The starting design was a 93-residue minibinder against a TfoX N-terminal domain protein from Collimonas. The structures and binding outcomes described here were all computed, and none came from an experiment.

Target sequence: MSRNDAIIDYIRELLEPFGAISARRMFGGYGIYHDSVMIGLVADSTLFLKTDELTRPQFAAAGCRPFVTESKGKPIEMSYWSAPEDAMDSANAMTPWARLAYAAAVRKANAKPAPKASKTRSR

Starting binder sequence: DSLNLFIAAPILLAKQMSDPSLSPEQLLRAVAYQLDLVLDIKAEARQDDDGELYIDLRSDKIDPKKVYVRFNPGGSVDVRVNNGPWETYEPDQ

A model of the two together, with the target as the first chain:
């Protein structure tokens, strides 16, 4: 099992009380999904969790930092913030942060309605 | 660009989640929806004069990107960003 597979297995264990997750390989890391909703990503063996305006202050207060990628040399801060260090130590510590991530992801999905044609087409 | 590396998984997810009877244009709109959810970047489905499907990614944070998508019969997708190379991505097991 590769080192990346070991981190994914560990994250799955940390998230077990929260719920089942799946990992999808992405160039640069993995996307972490619960209930078909992306709640986090893994890059360079670091777990980042989905945030929004309601939850981001809690991540900042815990000393977390945004995932930064780049486009044409410009840094791009994504809405995924590192999990707190103590959350990486136990599933009990991780669970409230995973719930915050899922809530933020669901709020985003609810605010952006799915394309109408994909929902109403009849054959 | 490092951002380009995070584009393929939402495209595969959108394909996997979509009604298999959708037209290519409808699939593209589903892809744009998933890209917006994952990236928090405005994504709009378009078709160019040559009939190629692409997503127009725009925000105050990035230079505009055209993400071209081809949906292959076996479930893989081909993706090209702007004038870059086409890359093929397979569904994850």
């Amino acid at each position: 099992m590769s080192r990346n597979d070991a981190i994914i297995d560990y994250i799955r264990e940390l998230l077990e009380p929260f719920g089942a997750i799946s990992a999808r390989r992405m160039f640069g890391g993995y996307g972490i999904y619960h209930d078909s909703v992306m709640i986090g990503l893994v890059a360079d063996s670091t777990l980042f969790l989905k945030t929004d305006e309601l939850t981001r202050p809690q991540f900042a207060a815990a000393g977390c930092r945004p995932f930064v990628t780049e486009s044409k040399g410009k840094p791009i801060e994504m809405s995924y913030w590192s999990a707190p260090e103590d959350a990486m130590d136990s599933a009990n510590a991780m669970t409230p942060w995973a719930r915050l991530a899922y809530a933020a992801a669901v709020r985003k999905a609810n605010a952006k309605p799915a394309p109408k044609a994909s929902k109403t087409r009849s054959r | 660009d490092s951002l380009n590396l995070f584009i393929a998984a939402p495209i595969l997810l959108a394909k996997q989640m979509s009604d298999p009877s959708l037209s290519p244009e409808q699939l593209l709109r589903a892809v744009a929806y998933q890209l917006d959810l994952v990236l928090d970047i405005k994504a709009e489905a378009r078709q160019d004069d040559d009939g190629e499907l692409y997503i127009d990614l725009r925000s105050d944070k990035i230079d505009p990107k055209k993400v071209y998508v081809r949906f292959n019969p076996g479930g893989s997708v081909d993706v090209r960003v702007n004038n870059g190379p086409w890359e093929t991505y397979e569904p994850d097991q």

The binder sat on the target mainly through two helices. Its N-terminus and the start of helix 1 (D1, S2, L3) hydrogen-bonded to the target's T69 to K72 stretch. Further along, binder L5, F6, A9 and L13 lay against a largely nonpolar patch that included target M26, F27, Y33 and F67. From helix 2 and the following loop, binder D36 and D40 formed salt bridges with target K50, K108 and K112, while binder Y33 rested on target K112 to P115. Loop residues I62 and D63 of the binder added contacts around target K72 to I76.

Every substitution below was in the binder. Each mutant was made from, and compared with, the current lead, which was initially the starting design.

## Mutant 1: Y33I and D40E

Y33I with D40E was far inferior to the current lead by the score. No reliable pose emerged. Binder Y33, in helix 2, had lain along target K112 to P115 and hydrogen-bonded to the K112 backbone, which isoleucine's side chain cannot do. Binder D40 had bridged target K50 and K108 and hydrogen-bonded to target S79. Glutamate kept the charge but may have placed it too far out. Either change could have been responsible.

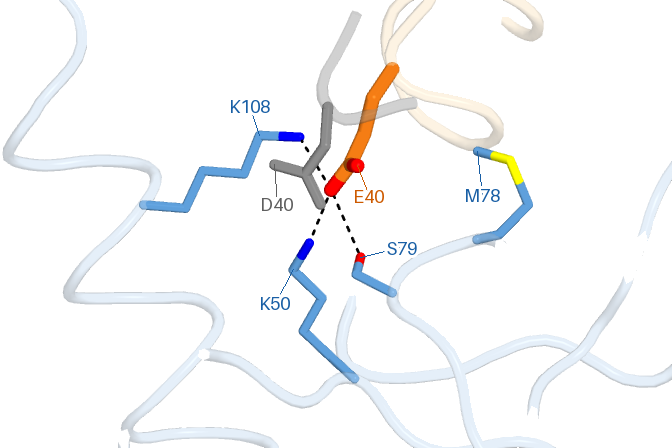
D40E near target K50, M78, S79 and K108, with the old side chain in gray, the new one in orange and target residues in blue. Dashes in these pictures mark polar contacts in a single prediction; the text follows the consensus of the predictions, so the two can differ.

## Mutant 2: D36V and Y89F

Pairing D36V with Y89F sharply reduced predicted binding. The complex could not be modelled with confidence. Binder D36, in helix 2, had formed salt bridges with target K108 and K112, and valine has no charge to offer them. Binder Y89, in strand 5, kept the ring that had touched target F27, so D36V seemed the likelier cause.

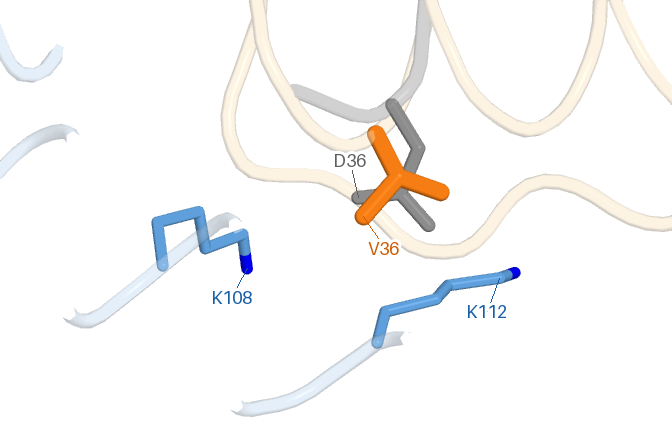
D36V beside target K108 and K112.

## Mutant 3: R29Q and D40T

The mutant carrying R29Q and D40T was much inferior by the score. Its placement was uncertain. Binder R29, in helix 2, had leaned on target P115. Threonine at loop position 40 could still hydrogen-bond in principle, but it lacked the charge that had paired with target K50 and K108, plausibly the greater loss.

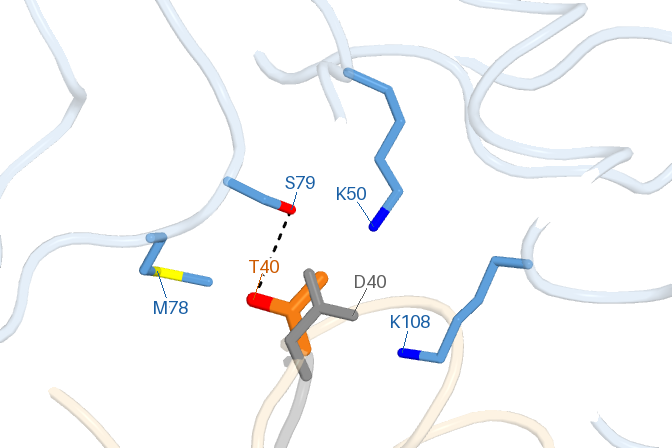
D40T with target K50, M78, S79 and K108.

## Mutant 4: L39Y and D63T

Predicted binding fell steeply with L39Y and D63T. There was no dependable pose to inspect. Binder L39, in helix 2, had only grazed target M78, and a tyrosine may have been too bulky there. D63T removed a loop carboxylate that had paired with target K74 and rested against target K72.

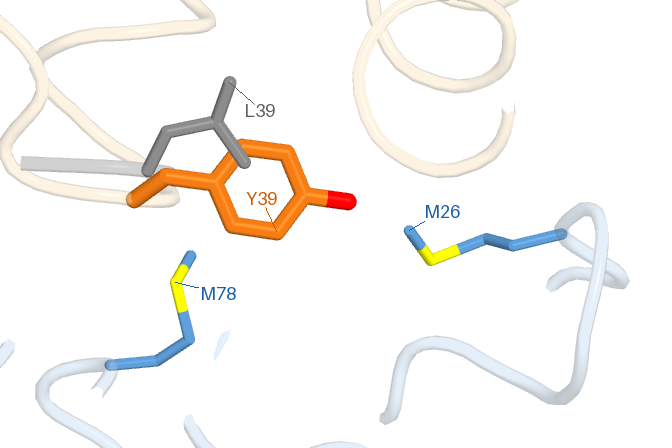
L39Y near target M26 and M78.

## Mutant 5: D1Y and F6R

D1Y and F6R together were far inferior by the score. This mutant also lacked a credible pose. Binder D1 had hydrogen-bonded to target S71 and the backbone of target K72. Binder F6, in helix 1, had sat against target M26 and F67, where arginine would probably pay heavily for burying its charge.

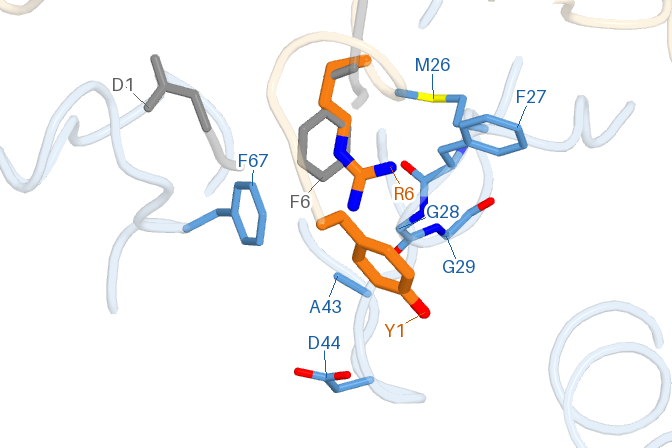
D1Y and F6R, laid onto the earlier design's pose, with target residues including M26, F27 and F67.

## Mutant 6: Q16L and I62Y

With Q16L and I62Y, predicted binding was essentially unchanged, and the current lead stayed. In helix 1, binder L16 gave up glutamine's hydrogen bond to target R24 and only brushed that residue. Binder Y62 lay on target I76 as isoleucine had, suggesting that this loop position had room for a ring.

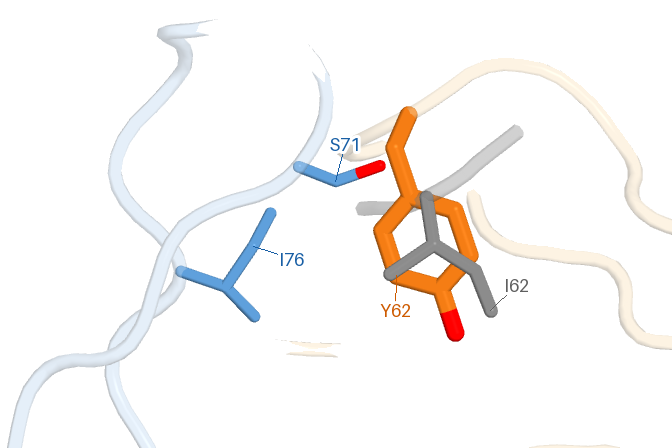
I62Y next to target S71 and I76.

## Mutant 7: A9V and I62F

A9V with I62F was superior by the score and became the current lead. In helix 1, binder A9 had touched only target M26, whereas valine also reached target F27. Binder F62 kept the contact with target I76. Elsewhere, binder S2 gained hydrogen bonds to target T69 and E70, and the backbone of binder L37 gained one to target K50. Fuller nonpolar coverage may have helped, though neither substitution was tested alone.

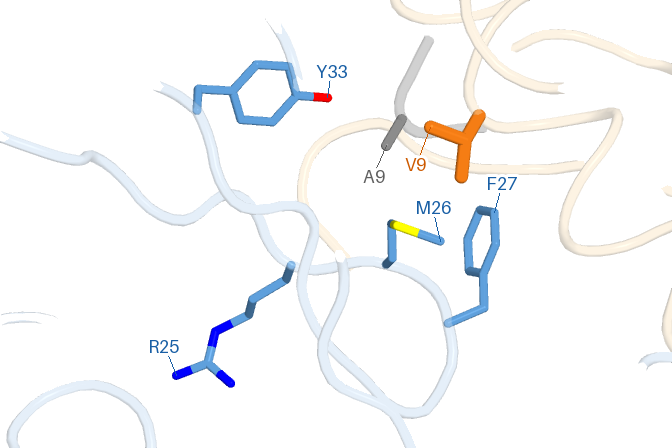
A9V among target R25, M26, F27 and Y33.

## Mutant 8: S2D and K65Q

Introducing S2D and K65Q reduced predicted binding. Binder S2 had made a small hydrogen-bond network with target T69 and E70. Aspartate lost it and put a negative charge near target E70, a likely source of repulsion, and neighbouring binder L3 let go of target T69. In strand 3, binder Q65 lost lysine's hydrogen bond to target S71 and just skimmed target K72.

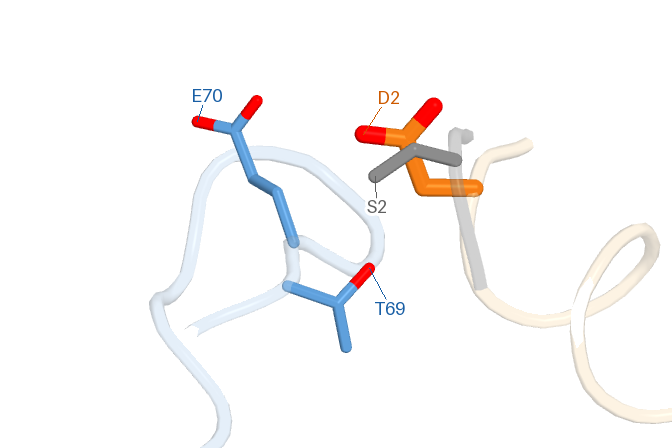
S2D alongside target T69 and E70.

## Mutant 9: Y33N and K65Y

The combination of Y33N and K65Y was inferior by a wide margin on the score. No convincing pose was found. Asparagine offered much less surface than the binder Y33 ring that had covered target K112 and P113. K65Y replaced the flexible hydrogen-bond donor to target S71 with a stiff ring. Either could have unsettled the complex.

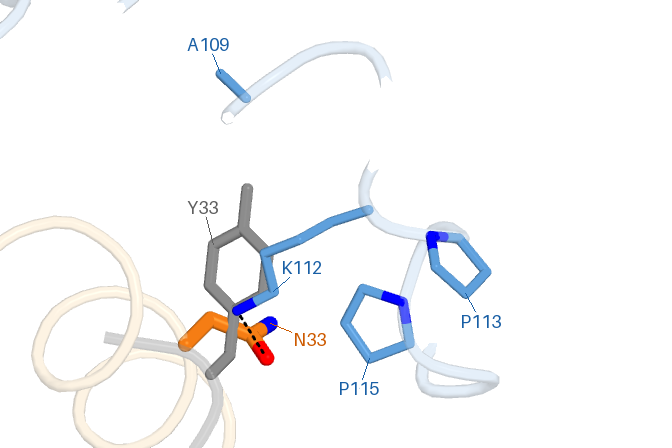
Y33N near target A109, K112, P113 and P115.

## Mutant 10: S2N and D40N

S2N plus D40N greatly reduced predicted binding. The binder's position was left unresolved. Asparagine is nearly the same shape as aspartate but neutral, so the result fitted a need for charge at binder position 40, facing target K50 and K108. However, S2N also altered the serine bonded to target T69 and E70.

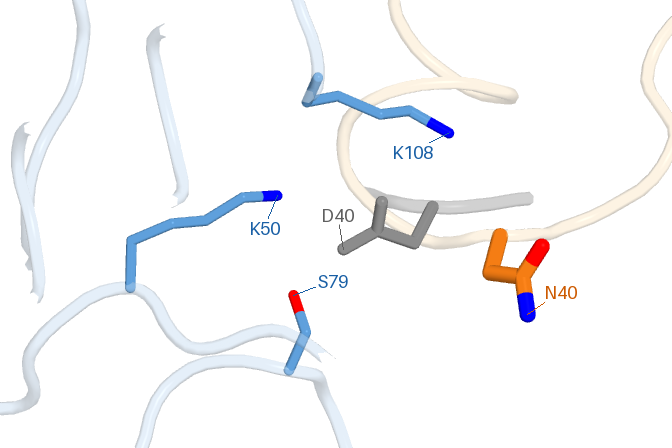
D40N, laid onto the earlier design's pose, near target K50, S79 and K108.

## Mutant 11: L39I and Q93Y

By the score, L39I with Q93Y was inferior to the current lead. Binder I39 still touched target M78, as leucine did in the lead. At the binder's C-terminus, Q93 had grazed target F27, and tyrosine found no lasting partner. Binder F6 traded target T69 for M78 and Y80. These contacts did not clearly explain the drop.

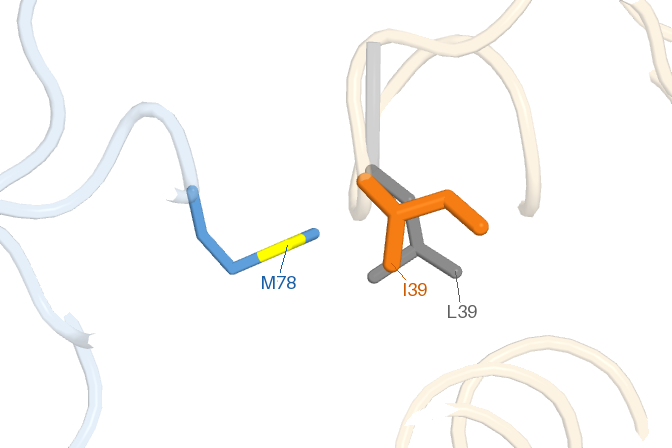
L39I beside target M78.

## Mutant 12: F6W and Y33K

Predicted binding was reduced by F6W and Y33K. Binder F6 had nestled among target M26, F67 and T69, but tryptophan lay against target T69, E70 and S71 in a shifted pose, perhaps because it was too large for the original site. Binder K33 held no stable contact where tyrosine had covered target K112 and P113, and lysine seemed a poor match for that positively charged segment.

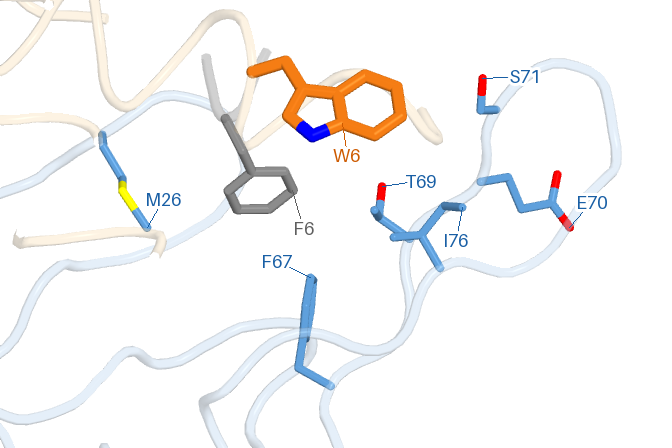
F6W with target M26, F67, T69, E70, S71 and I76.

## Mutant 13: L5M and D36K

L5M with D36K proved far inferior by the score. It gave no trustworthy pose. L5M was a mild swap at a helix 1 position touching target F27. D36K reversed the charge facing target K108 and K112, which probably turned attraction into repulsion and was the more likely cause.

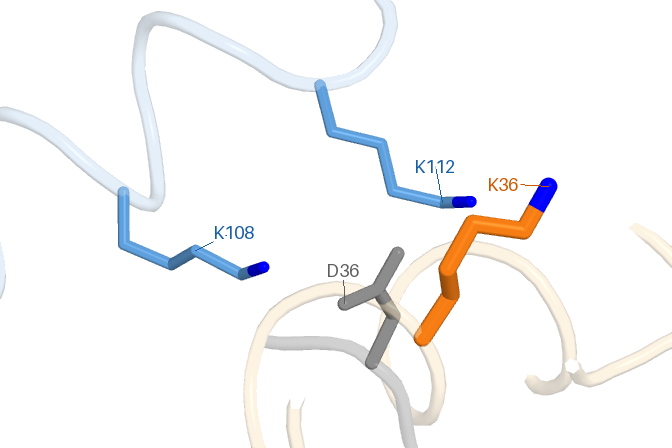
D36K, laid onto the earlier design's pose, facing target K108 and K112.

## Mutant 14: V9G and P10M

V9G and P10M greatly improved predicted binding, and this mutant became the current lead. Binder G9 kept only a faint touch on target F27 in place of valine's contacts with target M26 and F27. Binder P10 had had no consistent partner, but methionine reached target M26 and M38. Binder L13 also gained target M26, and binder M17 gained target R24, while binder F6 moved from target M26 to M78.

A long, flexible side chain apparently suited this nonpolar patch. Removing proline may also have relaxed helix 1, and glycine may have let it settle closer. The two effects were not separated.

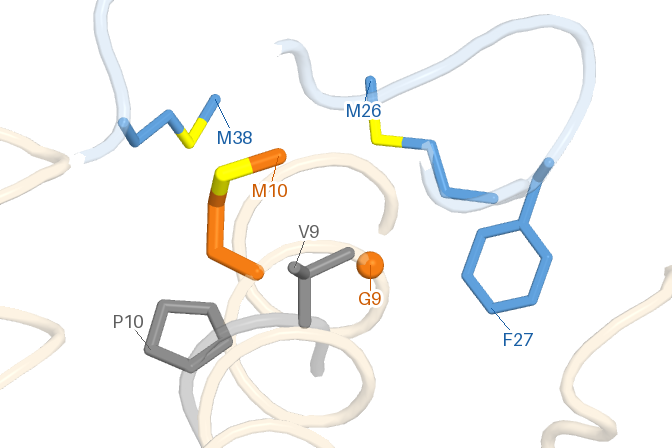
V9G and P10M against target M26, F27 and M38.

## Mutant 15: L13Q and Q34H

L13Q with Q34H left predicted binding about level, so the current lead was kept. Binder L13 had lain on target R24 and M26. Glutamine instead hydrogen-bonded to the backbone of target R24 and R25 and to target Y33. Binder position 34, in helix 2, previously had no regular partner, and histidine there also bonded to target Y33. The new polar contacts may only have repaid the cost of shedding water and losing leucine's packing.

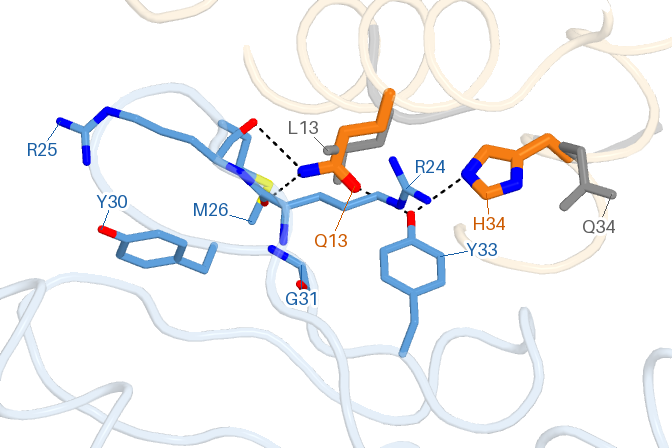
L13Q and Q34H with target residues including R24, R25, M26 and Y33.

## Mutant 16: E44V and V77I

Predicted binding was effectively unchanged by E44V and V77I, and neither was carried forward. These positions, in binder strands 1 and 4, had no persistent target contact before or after, which probably explained the indifference.

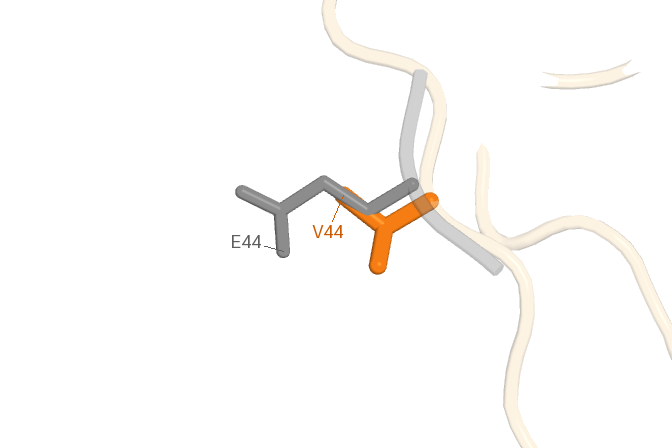
E44V, with no target residue close enough to be drawn.

## Mutant 17: S2D and L3R

S2D combined with L3R was much inferior by the score. Binder S2 and L3 had both made backbone hydrogen bonds with target E70, and L3 had packed against target T69, S71 and M78. Aspartate lost steady contact and arginine only skirted target T69 to S71. Binder D1 lost its hold on target S71 and K72 too. Charged residues here appeared to peel the N-terminus away, and added contacts around binder positions 38 to 40 did not compensate.

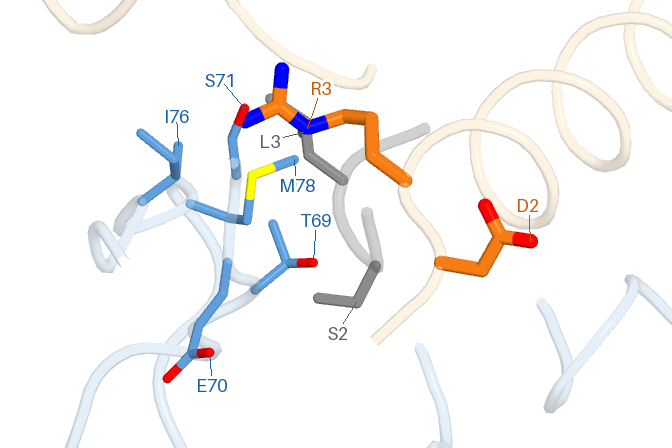
L3R and S2D near target T69, E70, S71, I76 and M78.

## Mutant 18: M10V and D36E

M10V and D36E brought a large reduction in predicted binding. No pose could be assigned with confidence. Valine was probably too short to reach target M26 and M38 as binder M10 had. Glutamate at binder position 36 retained the charge but may have spoiled the geometry with target K108 and K112.

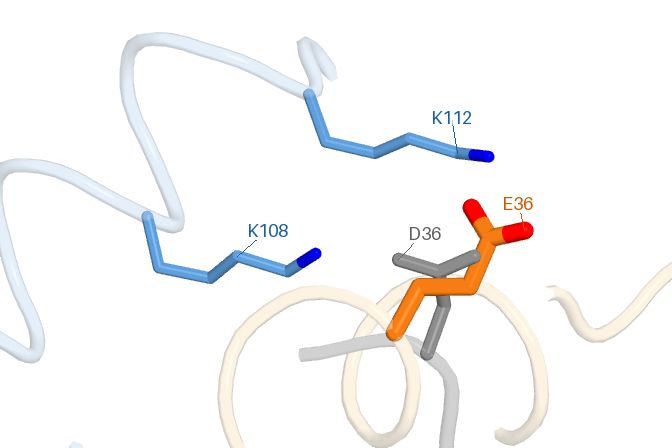
D36E, laid onto the earlier design's pose, beside target K108 and K112.

## The resulting design

Mutant 14 was the best overall. It carried A9G (by way of valine), P10M and I62F, was far superior to the starting design by the score, and had a confidently predicted interface.

Final binder sequence: DSLNLFIAGMILLAKQMSDPSLSPEQLLRAVAYQLDLVLDIKAEARQDDDGELYIDLRSDKFDPKKVYVRFNPGGSVDVRVNNGPWETYEPDQ

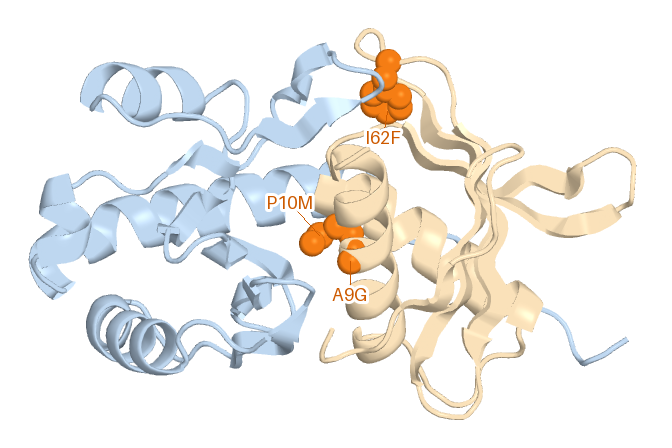
The whole final complex, with the target in pale blue, the binder in pale orange and side chains that differ from the start as orange spheres.

## What the predictions favored

Substitutions always came in pairs, so preferences at single positions remained inferences. On helix 1, the predictions favored a nonpolar face: binder L3 against target T69 and M78, F6 against target L41, F67 and M78, and M10 reaching target M26 and M38, with glycine beside it at position 9. Serine at binder position 2 suited the backbone pairing with target E70. Mutants with a charge at binder position 2, 3 or 6, or tryptophan at 6, all had weaker predicted binding.

Around helix 2, the predictions favored aspartate at binder positions 36 and 40, facing the target's lysines, especially K108 and K112. Every mutant that replaced either lost its pose, even with glutamate. Binder Y33 along target K112 to P115 was also worth keeping, since mutants with isoleucine, asparagine or lysine there all fared worse.

There was more freedom at binder position 62, where isoleucine, tyrosine and phenylalanine all packed on target I76, and at positions 13, 16 and 34. Overall, the predictions favored filling the patch around target M26 and M38 while leaving the two aspartates, the tyrosine and the N-terminal hydrogen bonds undisturbed.